# An antibody Fv against a DUF6514 family protein

The surface this antibody covers, on a DUF6514 family protein from Pygmaiobacter massiliensis, runs across two helical stretches, the loop between them and the neighbouring strands. One helix presents small side chains, the other carries glutamates beside hydrophobic residues, and the strands and loop supply positive charge.

Target sequence: MPLMQGTVVKQQKILSNQKQLEYLLLSCPYLDKQSYSVEVVSEKDGHRQFAIIEQVTCCSEKAYAYFDSLVSAAVRPETLHEMLYELIAQ

Starting Fv: VH: QVQLKESGPGLVAPSQSLSITCTVSGFSLTEYPIHWVRQPPGKGLEWLGMMGLGDLAFYNSALKSRLSISKDNSKSQVFLKMNSLQTDDTAMYYCASMEVYDEDDFDYWGQGTSVTVSS VL: DIVMTQSPSSLAMSVGQKVTMNCKSSQSLVLSPTGENALAWYQQKPGQSPKLLIYFASIRYSGVPDRFIGSGSGTDFTLTISSVEAEDLADYFCQQSRRLSRTFGGGTKVEIK

Predicted structure:
Amino acid sequence: MPLMQGTVVKQQKILSNQKQLEYLLLSCPYLDKQSYSVEVVSEKDGHRQFAIIEQVTCCSEKAYAYFDSLVSAAVRPETLHEMLYELIAQ
Amino acid sequence: QVQLKESGPGLVAPSQSLSITCTVSGFSLTEYPIHWVRQPPGKGLEWLGMMGLGDLAFYNSALKSRLSISKDNSKSQVFLKMNSLQTDDTAMYYCASMEVYDEDDFDYWGQGTSVTVSS
Amino acid sequence: DIVMTQSPSSLAMSVGQKVTMNCKSSQSLVLSPTGENALAWYQQKPGQSPKLLIYFASIRYSGVPDRFIGSGSGTDFTLTISSVEAEDLADYFCQQSRRLSRTFGGGTKVEIK
């Protein structure tokens, strides 16, 4: 399974209702800055779902804060897009 | 086997603070977010906020300035604090797990605790 | 915030009749990657806590009888009780979970004649 391009700068695994959730925060070059992306993987009984949102922000502080919020809320791949954009709009 | 139970003060005077405790059993607070919801008598449900798996909590934006949600994982307790109570904060207060995305997930609510704000 | 509007506010039916109630959201509840609708229906019997009936607009929660049928998509949703029973006396609420910030509809009270 391919990971998106970039350097993993934060990773967190959690167990939520017998599902393993893995969150990745990735950094990659974008113009003269770093751009941050988020990946969420859910796995139970050999079945995997994932979602990826690229180029969430170029601000490191915001990227880490969004990542921590997603992990804390146990955000699933099914809702990643909408819940991340809710966090950004705040 | 899963249970949630709210415990609160019953009657509170206006302008004072409300503190409610949600005690959970049958699951770990490190695995499930816990939501707070209230219901004024004869009215609908209003989401107040959510205690996350770590130390972060999330709030209804309209009430955020008056709310604080925290927990103690070792006691299996989640806490709701609301400041500057008014009579329209009179309601049944619930804690709940509302994280259903497939047949393996569960939705459980406490029985609720009644809070009356009256002089 | 996503505003949820329910209709009718109340209705009364005889046992065996079909009950239909509606829920409208101020924004689409479609989840982009999957196309699922992040809409749930709750039942609240007198003196009890809410209980989940339907999630993802149309999927019955464990233990929910087949007479409860959720349908709709986007912004318009319907809960149908195909043949109402006396035990279905309750308030029914829709709830969106497209956002971390959940919101509920105002409810539909179902009474049995």

All structures and binding outcomes described here come from computation, and none has been measured. Numbering is sequential along each chain and follows no antibody numbering scheme.

At the start, heavy CDR-H2 lies along the target from Asp68 to Ala74, CDR-H1 meets Ser16 and Asn17, and the aspartates of CDR-H3 pair with Lys19, Lys44 and Arg76. The light chain covers the stretch from Thr79 to Leu87. Each mutant is made from, and compared with, the best design so far, which I call the parent sequence.

## CDR-L1 and CDR-H1

Light S32P scores below the parent sequence. The serine rests against the target's His81 and makes a backbone hydrogen bond to Glu82, whereas the proline only packs on Glu82. Proline has no amide hydrogen to donate, which probably explains the missing bond.

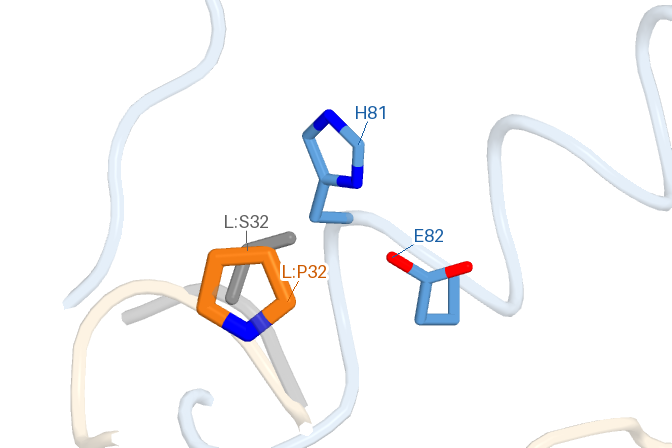
Light S32P beside target His81 and Glu82, with the old side chain gray, the new one orange and target residues blue. The close-ups each come from a single predicted structure, whose polar contacts are dashed; the text follows the consensus of the predictions, so the two can differ.

With heavy Y32I, predicted binding is reduced. The tyrosine lies against the target's Asn17, but the shorter isoleucine finds no lasting partner. Heavy Glu31 also loses its backbone hydrogen bond to Ser16, and heavy Tyr101 leaves Arg76 and Thr79 for Ile14. New packing on Ser69 and Ala74 apparently does not compensate.

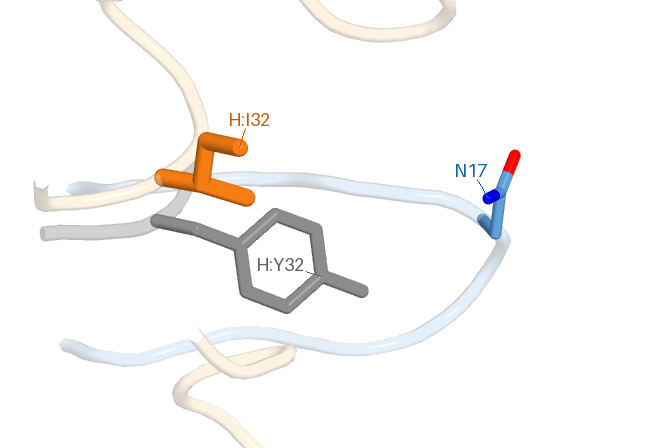
Heavy Y32I with target Asn17.

## CDR-H2 and the loops around it

The heavy G52D mutant scores far below the parent sequence. The glycine just grazes the target's Ser72, and with aspartate there the complex cannot be modelled reliably. I suspect there is little room for a side chain, particularly an acidic one facing the helix that carries Asp68.

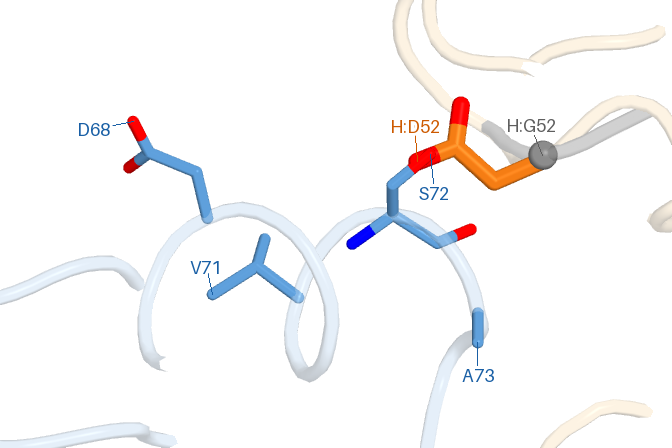
Heavy G52D laid onto the parent pose, with target Asp68, Val71, Ser72 and Ala73.

Heavy F58I leaves predicted binding essentially unchanged. The phenylalanine covers the target's Ser69, Ser72 and Ala73, while isoleucine merely brushes Gln90. Its neighbours may make up the difference: heavy Leu56 trades Asp68 for Ser69 and Ala73, and heavy Gly54 gains a backbone hydrogen bond to Ser72, although heavy Met50 comes off Ala73. The parent sequence keeps Phe58.

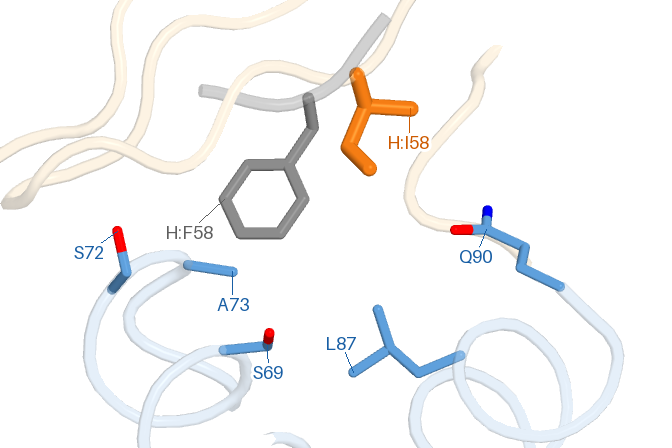
Heavy F58I with target Ser69, Ser72, Ala73, Leu87 and Gln90.

Light T34D sharply reduces predicted binding. The threonine has no persistent target contact, yet the mutant yields no dependable model of the complex. The target's Glu78 is nearby, so repulsion between carboxylates is a plausible cause, though there are no contacts to confirm it.

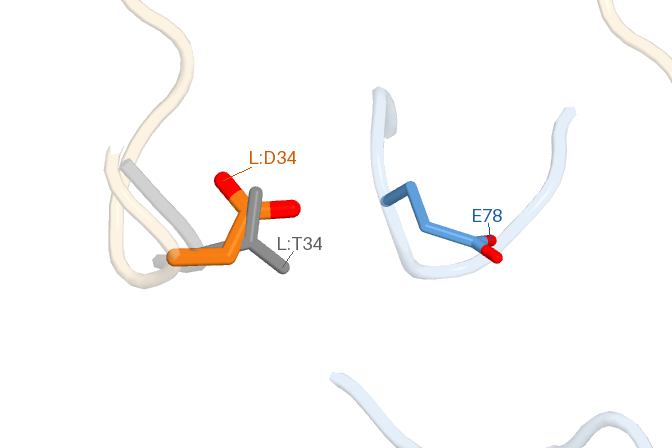
Light T34D laid onto the parent pose, with target Glu78.

Heavy Y32N scores below the parent sequence. Like isoleucine, asparagine fails to keep the tyrosine's contact with the target's Asn17. Again heavy Glu31 loses its bond to Ser16 and heavy Tyr101 moves from Arg76 to Ile14, and this time heavy Leu53 also leaves Ala74. That a polar and a hydrophobic replacement behave alike suggests the ring's size matters in this pose.

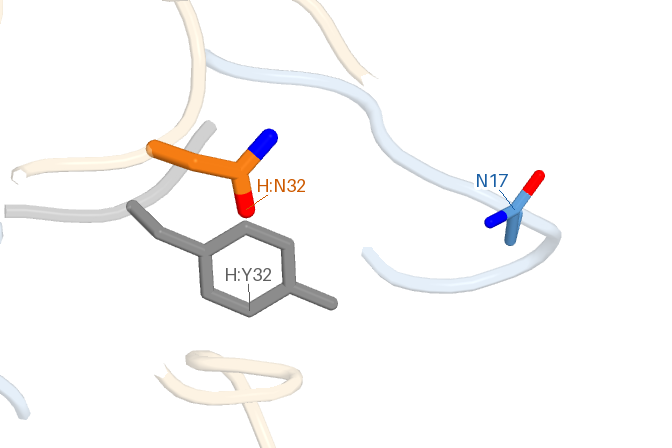
Heavy Y32N with target Asn17.

Predicted binding is reduced by heavy F58R. Arginine gives up the phenylalanine's cover of the target's Ser69, Ser72 and Ala73 and only skims Gln90. Heavy Gly54 again bonds to Ser72, but heavy Leu56 loses Asp68 without the new packing seen with isoleucine, and light Leu100 loses Leu87. The charge finds no salt bridge, and the hydrophobic patch seems less well covered.

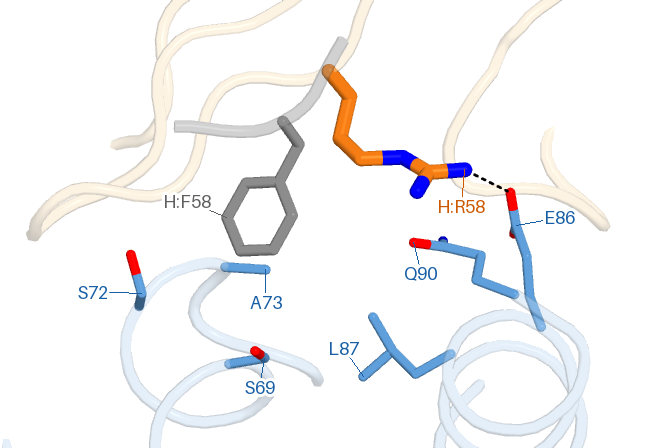
Heavy F58R with target Ser69, Ser72, Ala73, Glu86, Leu87 and Gln90.

## CDR-H3 and the strands

Heavy Y101F scores above the parent sequence and is carried forward. The tyrosine packs on the target's Arg76 and Thr79. The phenylalanine instead sits against Ile14, Leu15, Ser16, Lys19 and Gln20, with its backbone hydrogen-bonded to Arg76. Without a hydroxyl to satisfy, the ring can presumably settle against the strands at less cost.

The surroundings rearrange too. Heavy Val100 reaches Leu21, and heavy Glu99 replaces heavy Asp102 in a salt bridge with Lys19. The contacts of heavy Glu31 with Ser16 and heavy Tyr32 with Asn17 are lost, so they appear dispensable in this new arrangement.

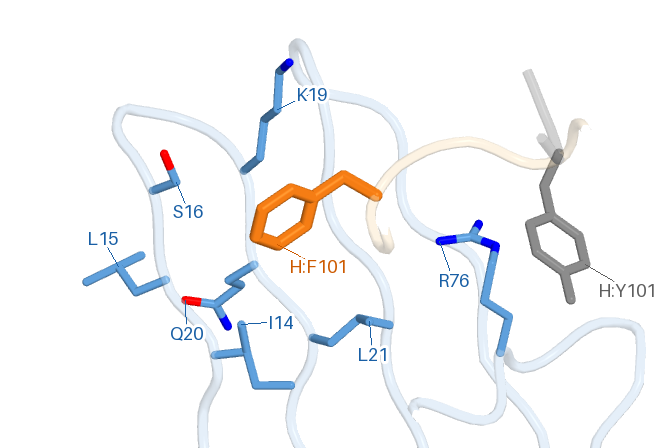
Heavy Y101F, with the old binder laid onto the new pose, among target Ile14, Leu15, Ser16, Lys19, Gln20, Leu21 and Arg76.

## The helix around Ser72 and the loop at Glu78

The heavy G54R mutant scores below the new parent sequence. Where glycine only grazes the target's Ser72, arginine packs on Val71 and hydrogen-bonds to Gln12, but also brings its charge close to Lys10. That repulsion, or the loss of glycine's backbone freedom, may outweigh the added contacts.

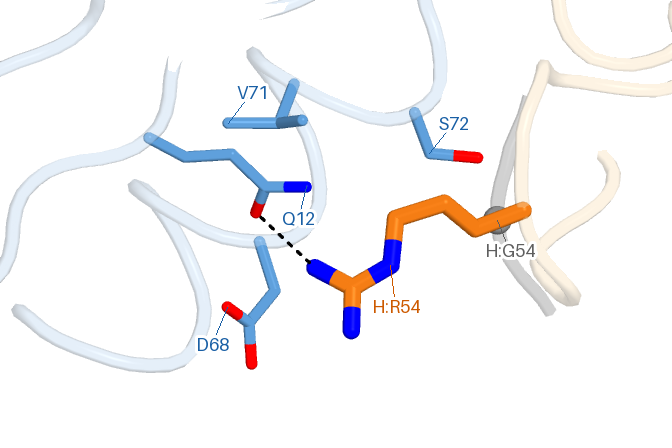
Heavy G54R with target Gln12, Asp68, Val71 and Ser72.

Together, heavy D55K and light T34S reduce predicted binding. Heavy residue 55 makes only glancing contact with the target's Ser72 as either aspartate or lysine. Light Thr34 packs on Glu78 in this parent sequence, and serine, a methyl group smaller, scarcely reaches it. Light Leu100 also loses contact with Ala73. Thinner packing could explain the result, but neither swap can be blamed alone.

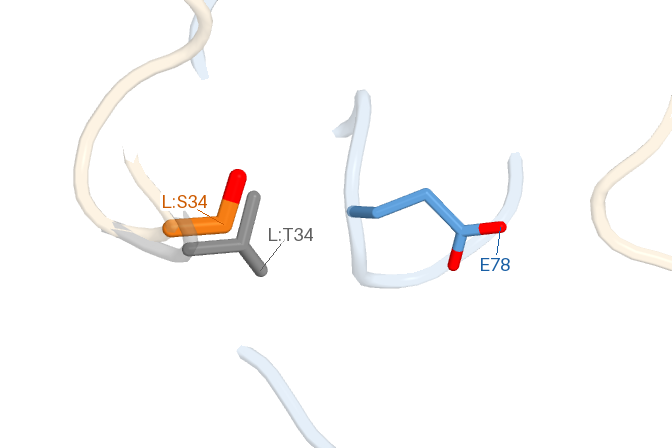
Light T34S with target Glu78.

Heavy E31L combined with heavy G52D scores far below the parent sequence. Glu31 lightly touches the target's Leu15 and Ser16, as Gly52 does Ser72, and the mutant has no trustworthy bound model. G52D did the same on its own, so it is the likely cause, and we learn little about leucine at position 31.

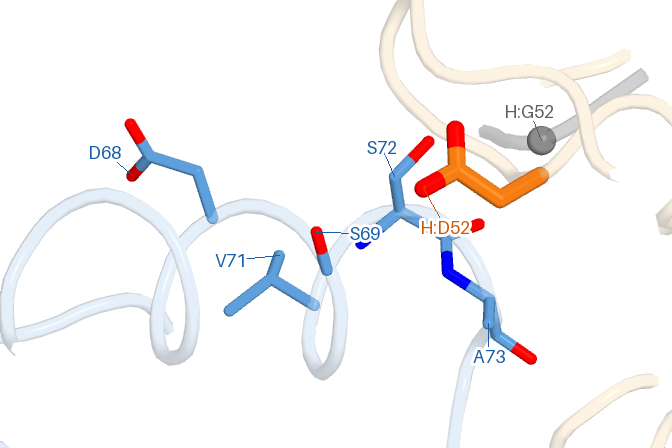
Heavy G52D laid onto the parent pose, with target Asp68, Ser69, Val71, Ser72 and Ala73.

With heavy F58L, predicted binding is greatly reduced. The phenylalanine now spans the target's Ser69, Ser72, Ala73 and Leu87, whereas leucine only brushes Leu87 and Gln90. Heavy Leu53 and Gly54 gain backbone bonds to Ser72, but heavy Leu53 loses Ala74, Leu56 loses Asp68 and Val100 loses Leu21. Isoleucine was tolerated here in an earlier parent sequence, so the ring is not always essential. Missing compensation from Leu56 may contribute, but the contacts do not fully explain so large a difference.

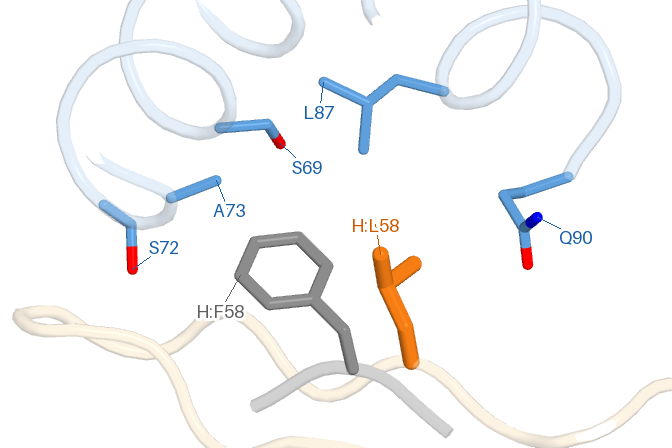
Heavy F58L with target Ser69, Ser72, Ala73, Leu87 and Gln90.

## From Ala73 to Glu78

Heavy P33I with heavy E103K improves predicted binding, and both swaps are carried forward. The proline has no stable contact in this parent sequence, while isoleucine packs on the target's Ala73. Glu103 hydrogen-bonds to Gln49 but sits near the like charge of Glu78. Lysine gives up both interactions and just skims Arg76.

Heavy Asp102 regains Lys19 and heavy Asp104 pairs with Arg76, while heavy Glu99 loses Lys19, heavy Val100 loses Leu21 and its bond to Arg76, and light Glu36 comes close to Glu78. Added packing and relief of the Glu103 repulsion are both reasonable explanations, and this mutant cannot separate them.

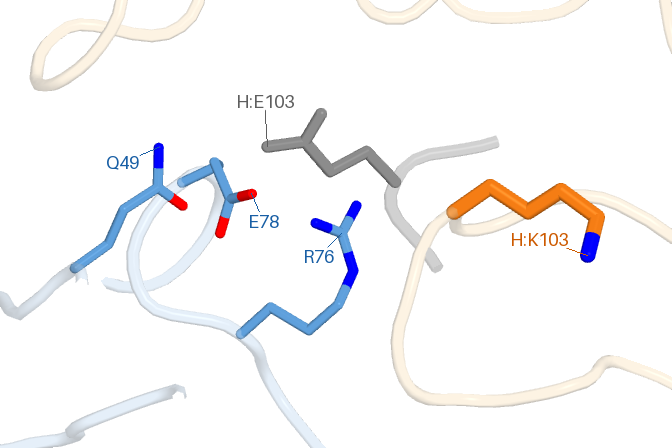
Heavy E103K with target Gln49, Arg76 and Glu78.

The pair heavy I33H and light R99H scores below the parent sequence. Heavy His33 keeps the isoleucine's contact with the target's Ala73, adds Ala74 and hydrogen-bonds to the Ser72 backbone. Light His99 packs on Glu86 as the arginine does, but light Leu100 loses its packing there, and heavy Glu99 regains Lys19. Burying a polar ring could be costly, as could removing positive charge beside Glu86. The contacts do not say which swap is responsible.

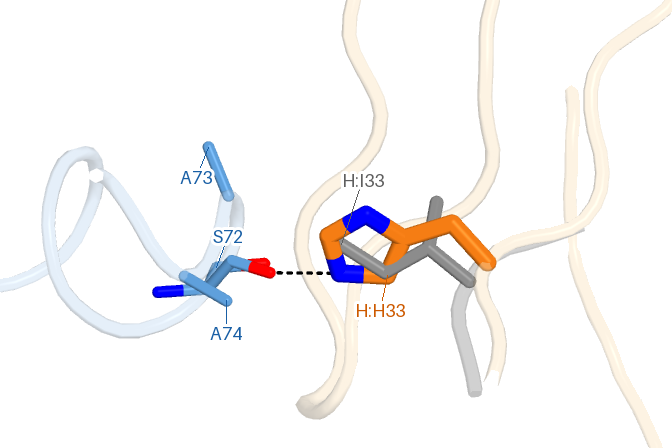
Heavy I33H with target Ser72, Ala73 and Ala74.

Light P33L scores above the parent sequence and is kept. The proline hardly reaches the target's Pro77 and Glu78, whereas leucine packs on both and on Gln49. Light Ser32 recovers its backbone hydrogen bond to Glu82, and light Glu36 is no longer close to Glu78. The longer side chain probably fills space between loop and strand, and removing proline may let CDR-L1 settle more comfortably.

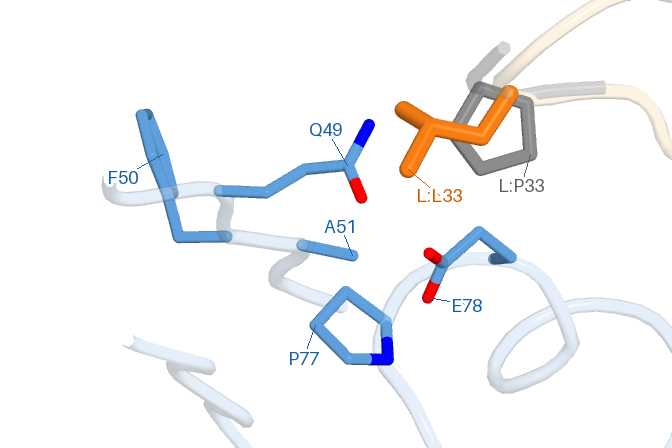
Light P33L with target Gln49, Phe50, Ala51, Pro77 and Glu78.

## The whole interface

The best design carries heavy P33I, Y101F and E103K with light P33L. It scores far above the starting Fv, and its interface is modelled with confidence.

Final Fv: VH: QVQLKESGPGLVAPSQSLSITCTVSGFSLTEYIIHWVRQPPGKGLEWLGMMGLGDLAFYNSALKSRLSISKDNSKSQVFLKMNSLQTDDTAMYYCASMEVFDKDDFDYWGQGTSVTVSS VL: DIVMTQSPSSLAMSVGQKVTMNCKSSQSLVLSLTGENALAWYQQKPGQSPKLLIYFASIRYSGVPDRFIGSGSGTDFTLTISSVEAEDLADYFCQQSRRLSRTFGGGTKVEIK

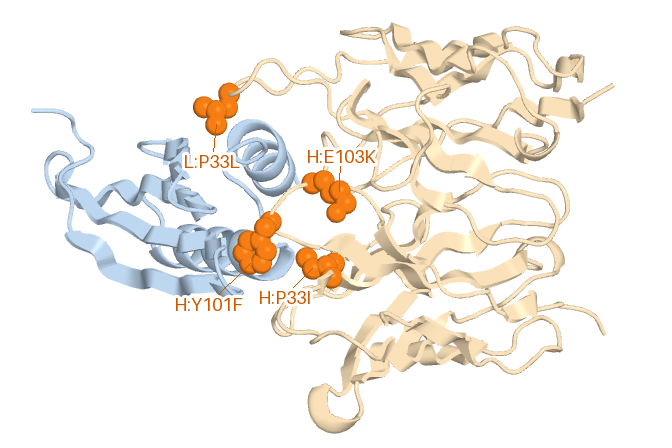
The final complex, with the target pale blue, the binder pale orange and side chains that differ from the start as orange spheres.

## What this target wants

The predictions favor hydrophobic side chains across the target's strands, small helix residues and connecting loop. Heavy Phe101 covers Ile14 through the Lys19 to Leu21 stretch, and light Leu33 covers Gln49, Pro77 and Glu78. Each has support from a single swap. Heavy Ile33, Met50, Leu53, Leu56 and Phe58 cover the surface from Asp68 to Ala74, with backbone hydrogen bonds from Leu53 and Leu56 to Ser72. Phenylalanine is the safest choice seen at heavy 58.

Polar contacts frame this packing in the final model. Heavy Asp102 pairs with Lys19 and Lys44, and heavy Asp104 with Arg76. Light Arg98 and Ser32 hold Glu82, while light Leu100 and Ser101 hydrogen-bond to Glu86, with Leu100 also covering Met83 and Leu87.

The predictions favor keeping glycine at heavy 52 and 54 and threonine at light 34. They disfavor acidic side chains near Asp68 or Glu78, arginine near Lys10, proline at light 32 and, at least in the starting pose, smaller replacements for heavy Tyr32.